# A minibinder for the helical face of 3389_t:CDS:1

The surface covered on 3389_t:CDS:1, a protein from Glomeraceae, consisted of two helical stretches and an adjoining loop. It offered a patch of leucine, isoleucine and valine side chains among asparagines and charged residues. The binder had 81 residues. All structures and binding effects described here were computed predictions, not measurements.

Target sequence: MAFLIESSTNEFSLNMGKPQGIYIVENHFFSTSLVPSKMRQKLYYLQSNLNACVFNENVMTILEGEVERMFASLDELERVMHKLDGQMAEVDEINCGDEMIDDELKTIYQNVVRLIKEMEENMDLLEKLIHNCAE

Starting binder: MSLEALASFFDAEIIEDIADRVLSANLTSGEDVKNFIEEAAEDIAEANNLNRLEVVIIVAIVINLKFFPKKKKKKKKKEKK

Co-folded model of the target and the binder:
Amino acid sequence: MAFLIESSTNEFSLNMGKPQGIYIVENHFFSTSLVPSKMRQKLYYLQSNLNACVFNENVMTILEGEVERMFASLDELERVMHKLDGQMAEVDEINCGDEMIDDELKTIYQNVVRLIKEMEENMDLLEKLIHNCAE
Amino acid sequence: MSLEALASFFDAEIIEDIADRVLSANLTSGEDVKNFIEEAAEDIAEANNLNRLEVVIIVAIVINLKFFPKKKKKKKKKEKK
Repeated sequence: MAFLIESSTNEFSLNMGKPQGIYIVENHFFSTSLVPSKMRQKLYYLQSNLNACVFNENVMTILEGEVERMFASLDELERVMHKLDGQMAEVDEINCGDEMIDDELKTIYQNVVRLIKEMEENMDLLEKLIHNCAE
Repeated sequence: MSLEALASFFDAEIIEDIADRVLSANLTSGEDVKNFIEEAAEDIAEANNLNRLEVVIIVAIVINLKFFPKKKKKKKKKEKK
């Protein structure tokens, strides 16, 4: 069983038999365990820096709530990435037709890319907020 | 604080619209602010082409100005009573 990963086109190939899925779309590499882990590490760091800032209590309340929403989004990202891995393992066992499986896998993969982008944007906004309020 | 510096990254009309909504909601506690965010933030974001966190930051700016306004500039002339 072999993975084929295309780094320069929009082609998607099934990633079979790896403990961690690695996927390439538009020259991005995704790891089902490494990317969420790095994002969770950064979010803990941002949360710690936010808590060290001196905001009024009402501002802290809503910002803490938004950080909790971001942790929930990371949990969702992990679930969707695990779903992708499960579907790729199931495809190998079932011998499904490539066209139908590609459409389902493409949709799940597009959701992964969207969730990653949204999380990166939100973490960048938090970083700007912390920087401006610390100065 | 530099929280007001973030206001320059947003359209003044958007800040004023959100400020009007916040003031009209008569928010008196952190719980009121939290409920306002949960009920309105996504609608406000869609109406202004912002993401949710951007709306929350703008609300934070408005609350900071309302609850902790900048010190009033002292008049250079004495006030007479």

In the starting model, binder helix 4 lay across target V59, I62, E66 and L125. Helix 3 reached target N58, I62 and R69, and helix 1 met target L129 and N132. Each variant was made from the best design so far, called the reference, and compared with it. All swaps were in the binder.

## Helices 3 and 4 beside target I62

Variant 1 swapped V to P at position 33, in helix 3, and ranked lower. Valine had rested against target I62, whereas proline made no lasting contact. The hydrogen bond from the binder's G30 backbone to target N58 also disappeared. Proline lacks an amide hydrogen and may have distorted the helix, a cost that new hydrogen bonds from binder N51 to target E121 and N122 did not offset.

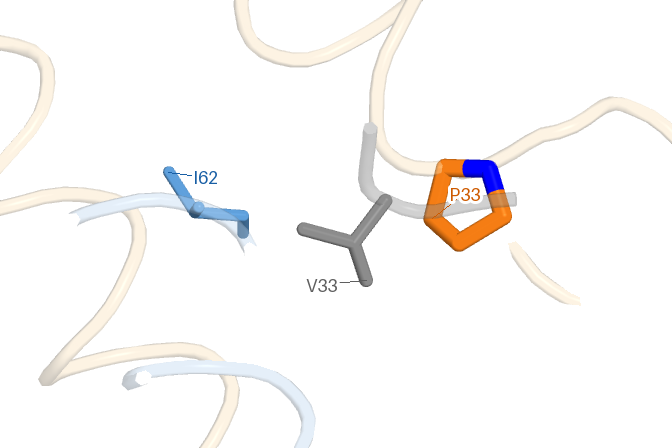
V to P at position 33 beside target I62, with the old side chain gray, the new one orange and target residues blue. Dashes in these pictures mark polar contacts in a single prediction; a bond that most other predictions lack is treated as absent in the text.

Two helix 3 swaps, I to M at position 37 and E to K at position 42, were together predicted to be deleterious in variant 2. Methionine kept the contact with target I62, but lysine gave up the salt bridge to target R69. Placing a positive charge near arginine was a plausible cause, although neither swap was tested alone.

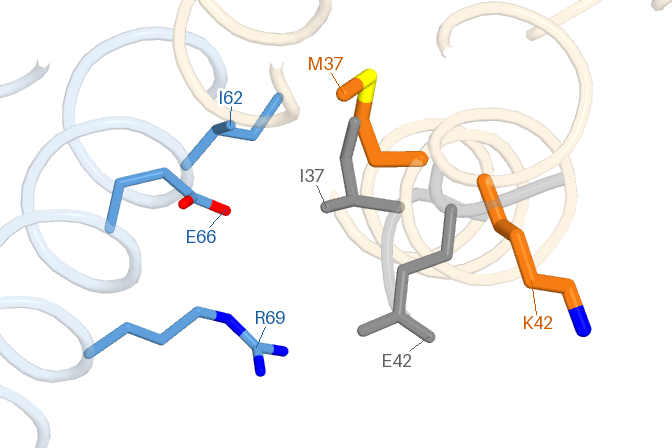
I to M at position 37 and E to K at position 42, with target I62, E66 and R69.

Variant 3 combined S to N at position 2, in the N-terminal loop, with V to I at position 56, in helix 4. It ranked worse. Both residues at position 2 only grazed target N132. Valine had touched target I62 and E66, while isoleucine retained only E66. The extra carbon may have fitted poorly, but the pairing left the cause uncertain.

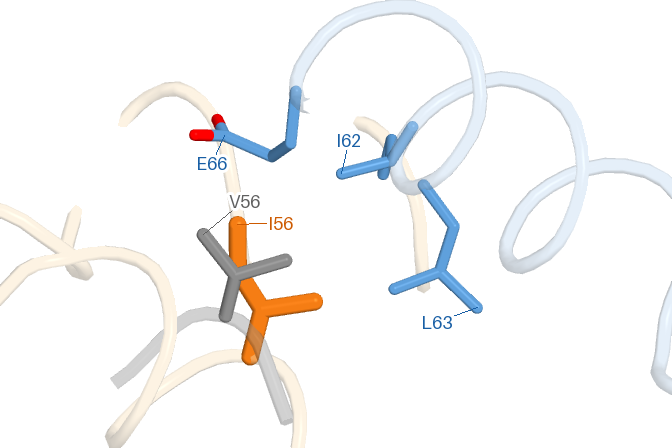
V to I at position 56, with target I62, L63 and E66.

## The rims near target N58 and N122

With F to L at position 67, in helix 4, variant 4 was more likely to bind, by the model. Phenylalanine had only brushed target N58, and leucine had no persistent contact. The binder settled differently: its F9 met target N132, and its N51 hydrogen-bonded to target N122 and lay against L125. Binder L6 and V33 lost contacts. The benefit was therefore probably indirect, with the smaller side chain permitting a different seating. This variant became the reference.

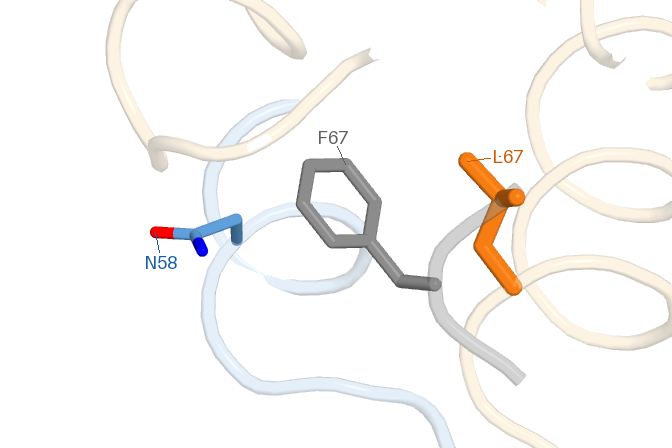
F to L at position 67, with target N58.

Variant 5 added F to L at position 9, in helix 1, and K to E at position 34, in helix 3, and ranked higher. Phenylalanine had touched target K128 and N132, and leucine kept only N132. Lysine had leaned on target I62; glutamate kept that contact, extended to T61 and N58, and hydrogen-bonded to N58. A carboxylate is a good acceptor for an asparagine amide, which could explain the gain, though the two swaps were not separated. Both were carried forward with L67 in the new reference.

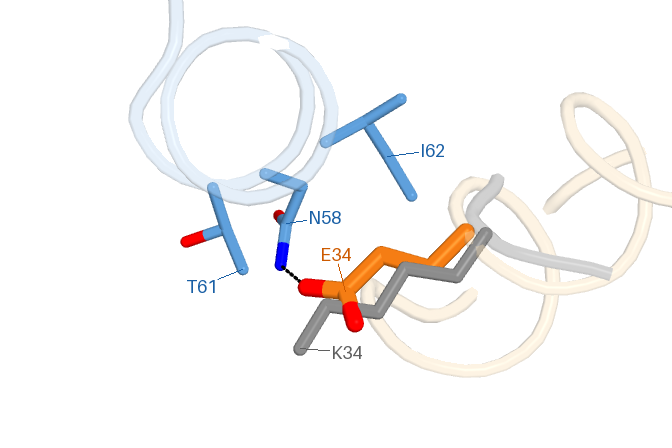
K to E at position 34, with target N58, T61 and I62.

Variant 6, N to S at position 51 in the loop before helix 4, ranked far lower. Asparagine had hydrogen-bonded to target E121 and N122 and touched L125. Serine scarcely reached N122, the binder moved, and its E34 lost the bond to target N58. An amide can donate and accept hydrogen bonds at once, and the shorter serine apparently could not span the same partners.

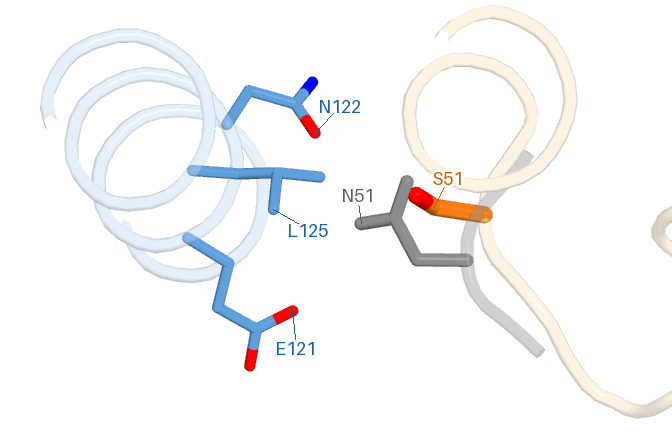
N to S at position 51, with target E121, N122 and L125.

## The loops and the body of helix 3

In variant 7, F to Y at position 10, in the loop after helix 1, accompanied V to A at position 56. The pair was predicted to be strongly deleterious. In the reference, binder F10 had touched target L125, and binder V56 had touched target E66. The variant could not be placed reliably, so its contacts were unknown. Alanine may have left a gap beneath helix 4, but this variant alone could not apportion the loss.

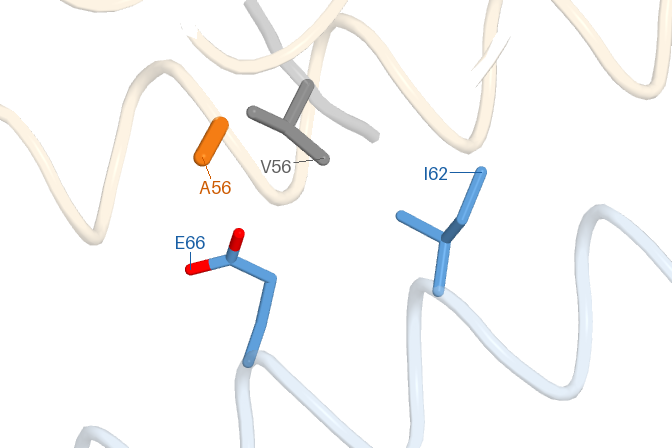
V to A at position 56, with target I62 and E66.

Swapping K to E at position 71, in the lysine-rich tail, was predicted to be neutral in variant 8. Neither side chain engaged the target, which probably explained why reversing the charge mattered little. The swap was not kept.

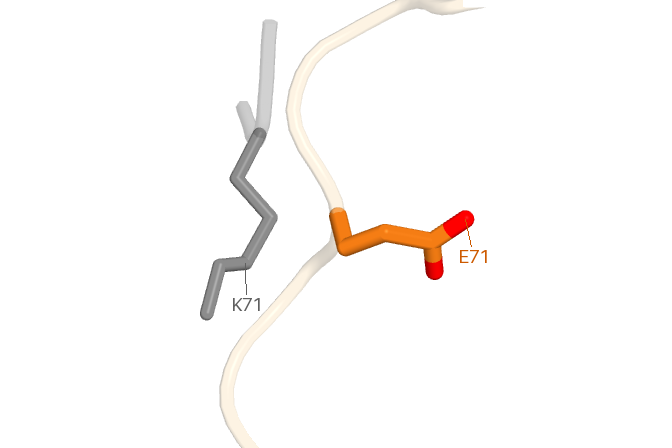
K to E at position 71, with the old binder laid onto the new pose and no target residue close enough to draw.

Variant 9 changed I to L at position 37 and ranked much worse. Both isomers touched target I62, yet binder V33 moved from target N58 to I62, and binder E34 lost its hydrogen bond to N58. Isoleucine branches closer to the backbone than leucine, and that shape may have held helix 3 in register. Variant 2, in which methionine also kept the contact, was consistent with this reading.

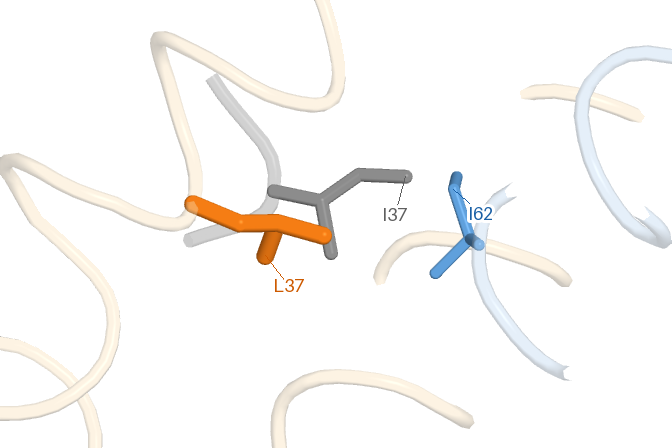
I to L at position 37 beside target I62, with the old binder laid onto the new pose.

On its own, F to Y at position 10 made variant 10 less likely to bind, by the model. The ring lost its hold on target L125, and neighboring binder L9 left target N132. The added hydroxyl probably suited this nonpolar contact poorly. The decline was smaller than in variant 7, suggesting that alanine at position 56 had added a cost there.

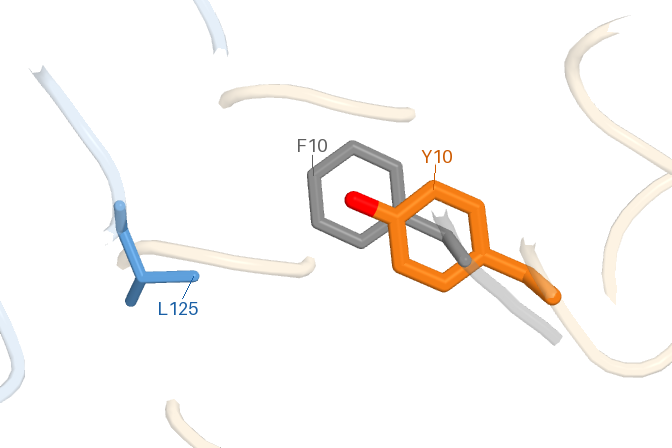
F to Y at position 10, with target L125.

Variant 11 carried I to L at position 44, in helix 3, and ranked far lower. Neither residue held a contact with the target, so local contacts did not explain the result. Binder L9 nevertheless left target N132, and binder E34 left target N58. Altered packing within the binder may have displaced both.

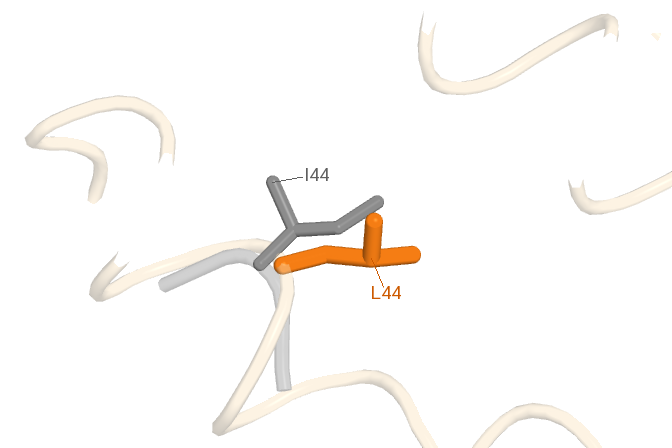
I to L at position 44, with the old binder laid onto the new pose and no target residue close enough to draw.

Combining F to Y at position 10 with N to S at position 51, variant 12 ranked far worse. Both new side chains merely skimmed target L125, the hydrogen bonds to target E121 and N122 were gone, and the binder changed position. Each swap had been unfavorable alone, and neither compensated for the other.

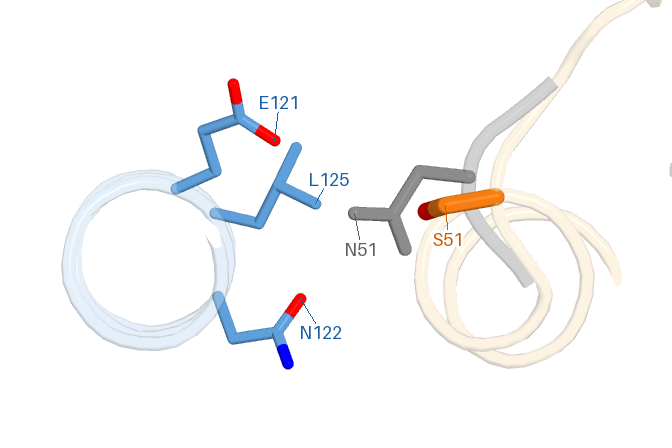
N to S at position 51, with target E121, N122 and L125.

## Helix 4 and the flanks of the interface

Variant 13 introduced I to W at position 57, in helix 4, and was much less likely to bind, by the model. Isoleucine had sat against target L125 and L129. Tryptophan reached these as well as target L63, E66 and L126, but binder L53 lost target L125 and binder E34 lost target T61. The large ring seemed to gain its contacts by crowding out those of other residues.

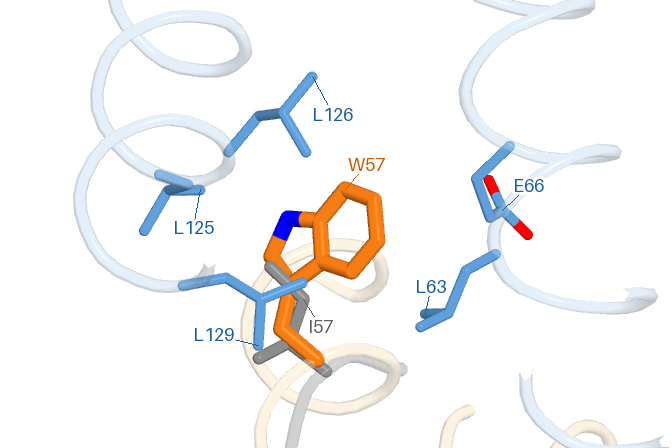
I to W at position 57, with target L63, E66, L125, L126 and L129.

K to E at position 73 left variant 14 ranking about level with the reference. Like position 71, this tail position had no stable contact with either charge. Binder A60 gained a contact with target L63 without evident benefit, and the swap was not kept.

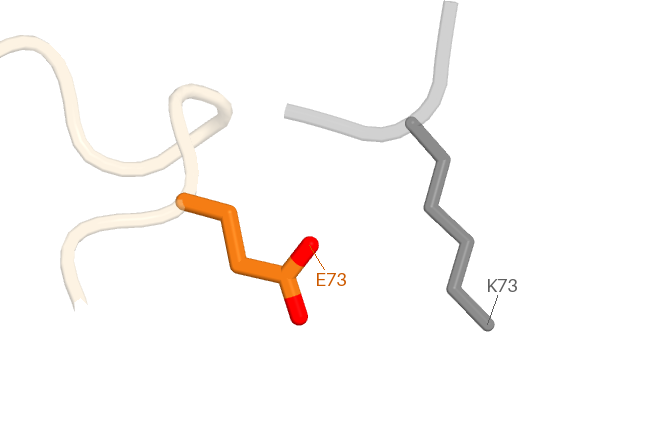
K to E at position 73, with the old binder laid onto the new pose and no target residue close enough to draw.

The swap in variant 15, A to Q at position 60 in helix 4, was predicted to be severely deleterious. Alanine had lightly touched target V59 and L63, and with glutamine no dependable arrangement of the complex emerged. A long polar side chain probably found neither room nor hydrogen-bond partners against these hydrophobic residues.

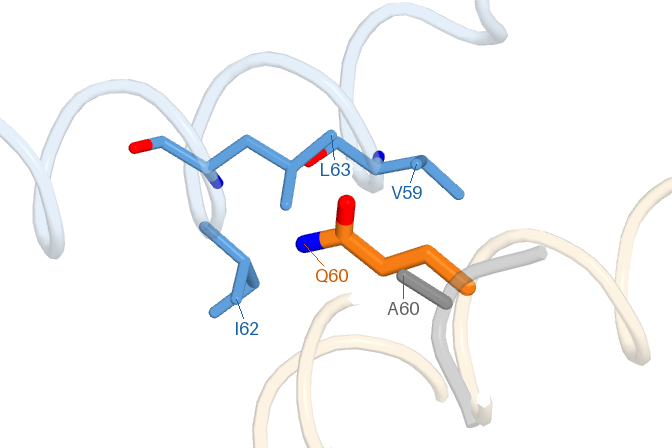
A to Q at position 60 near target V59, I62 and L63, with the variant laid onto the earlier design's pose.

Variant 16 paired F to Y at position 10 with D to K at position 20, in helix 2, and ranked lower. Tyrosine made only a glancing contact with target L125, and binder L9 again left target N132. Position 20 did not engage the target before or after. The outcome resembled that of tyrosine alone, so the charge reversal showed no clear effect.

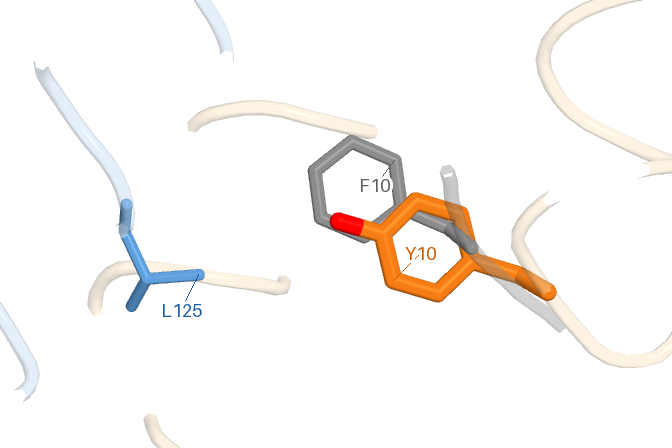
F to Y at position 10, with target L125.

A to K at position 5, in helix 1, joined I to L at position 44 in variant 17, which ranked much lower. Alanine had made no contact, and lysine only brushed target N132. Position 44 stayed off the interface, while the binder shifted and its E34 lost the bond to target N58. Leucine alone had caused a large decline, so the lysine could not be blamed.

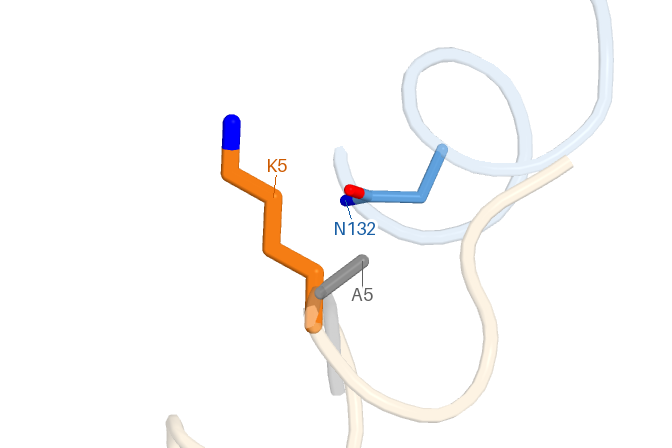
A to K at position 5, with target N132.

Variant 18 swapped F to W at position 10 and E to D at position 38, in helix 3, and ranked far worse. The larger ring met target K128 instead of L125. Glutamate had lain against target I62, which aspartate, one methylene shorter, no longer reached. Binder V33 and E34 also lost target N58. Either swap could have been responsible.

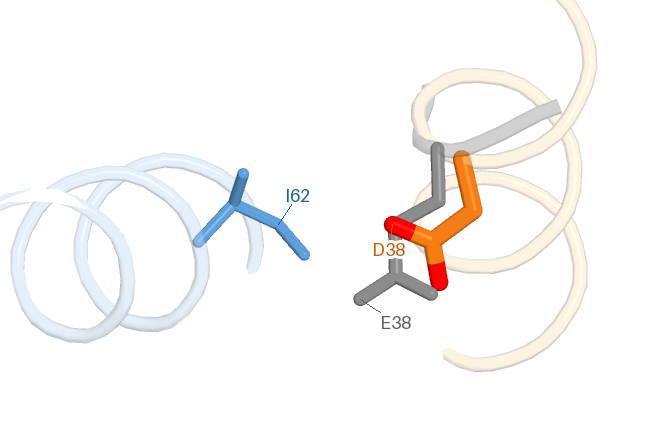
E to D at position 38, with target I62.

## What the target wanted from a binder

The best design was variant 5, carrying F to L at positions 9 and 67 and K to E at position 34. It ranked far higher than the start, and its interface was predicted with confidence.

Final binder: MSLEALASLFDAEIIEDIADRVLSANLTSGEDVENFIEEAAEDIAEANNLNRLEVVIIVAIVINLKLFPKKKKKKKKKEKK

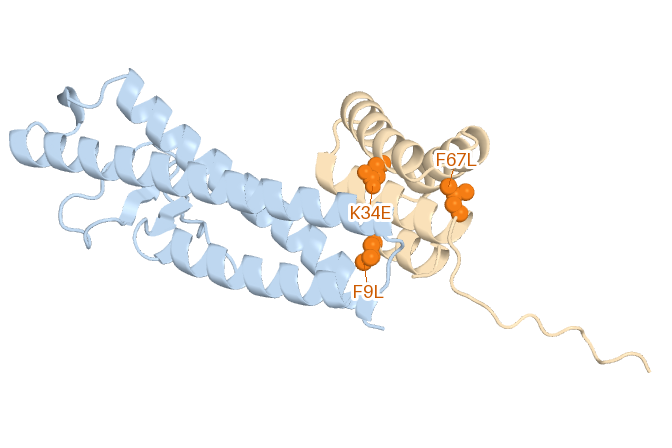
The whole final complex, with the target pale blue, the binder pale orange and side chains that differ from the start as orange spheres.

The predictions favored a closely fitted hydrophobic center. Binder I37 covered target I62, binder F10, L53 and I57 gathered around target L125, and binder I57 and I61 met target L129. Valine appeared to suit position 56, and a small residue position 60.

Around that center, they favored polar side chains with enough reach: asparagine at position 51 for target E121 and N122 and, less certainly, glutamate at position 34 for target N58 and at position 38 along target I62. Binder R52 formed a salt bridge with target E66, and binder N64 bonded to the backbone of target N56, although neither was varied. Leucine was preferred to phenylalanine at position 67.

The predictions argued against proline at position 33, tyrosine at 10, serine at 51, tryptophan at 57 and glutamine at 60. They also disfavored leucine for isoleucine at positions 37 and 44, even though the latter lay outside the interface. Charge reversals at tail positions 71 and 73 made little predicted difference.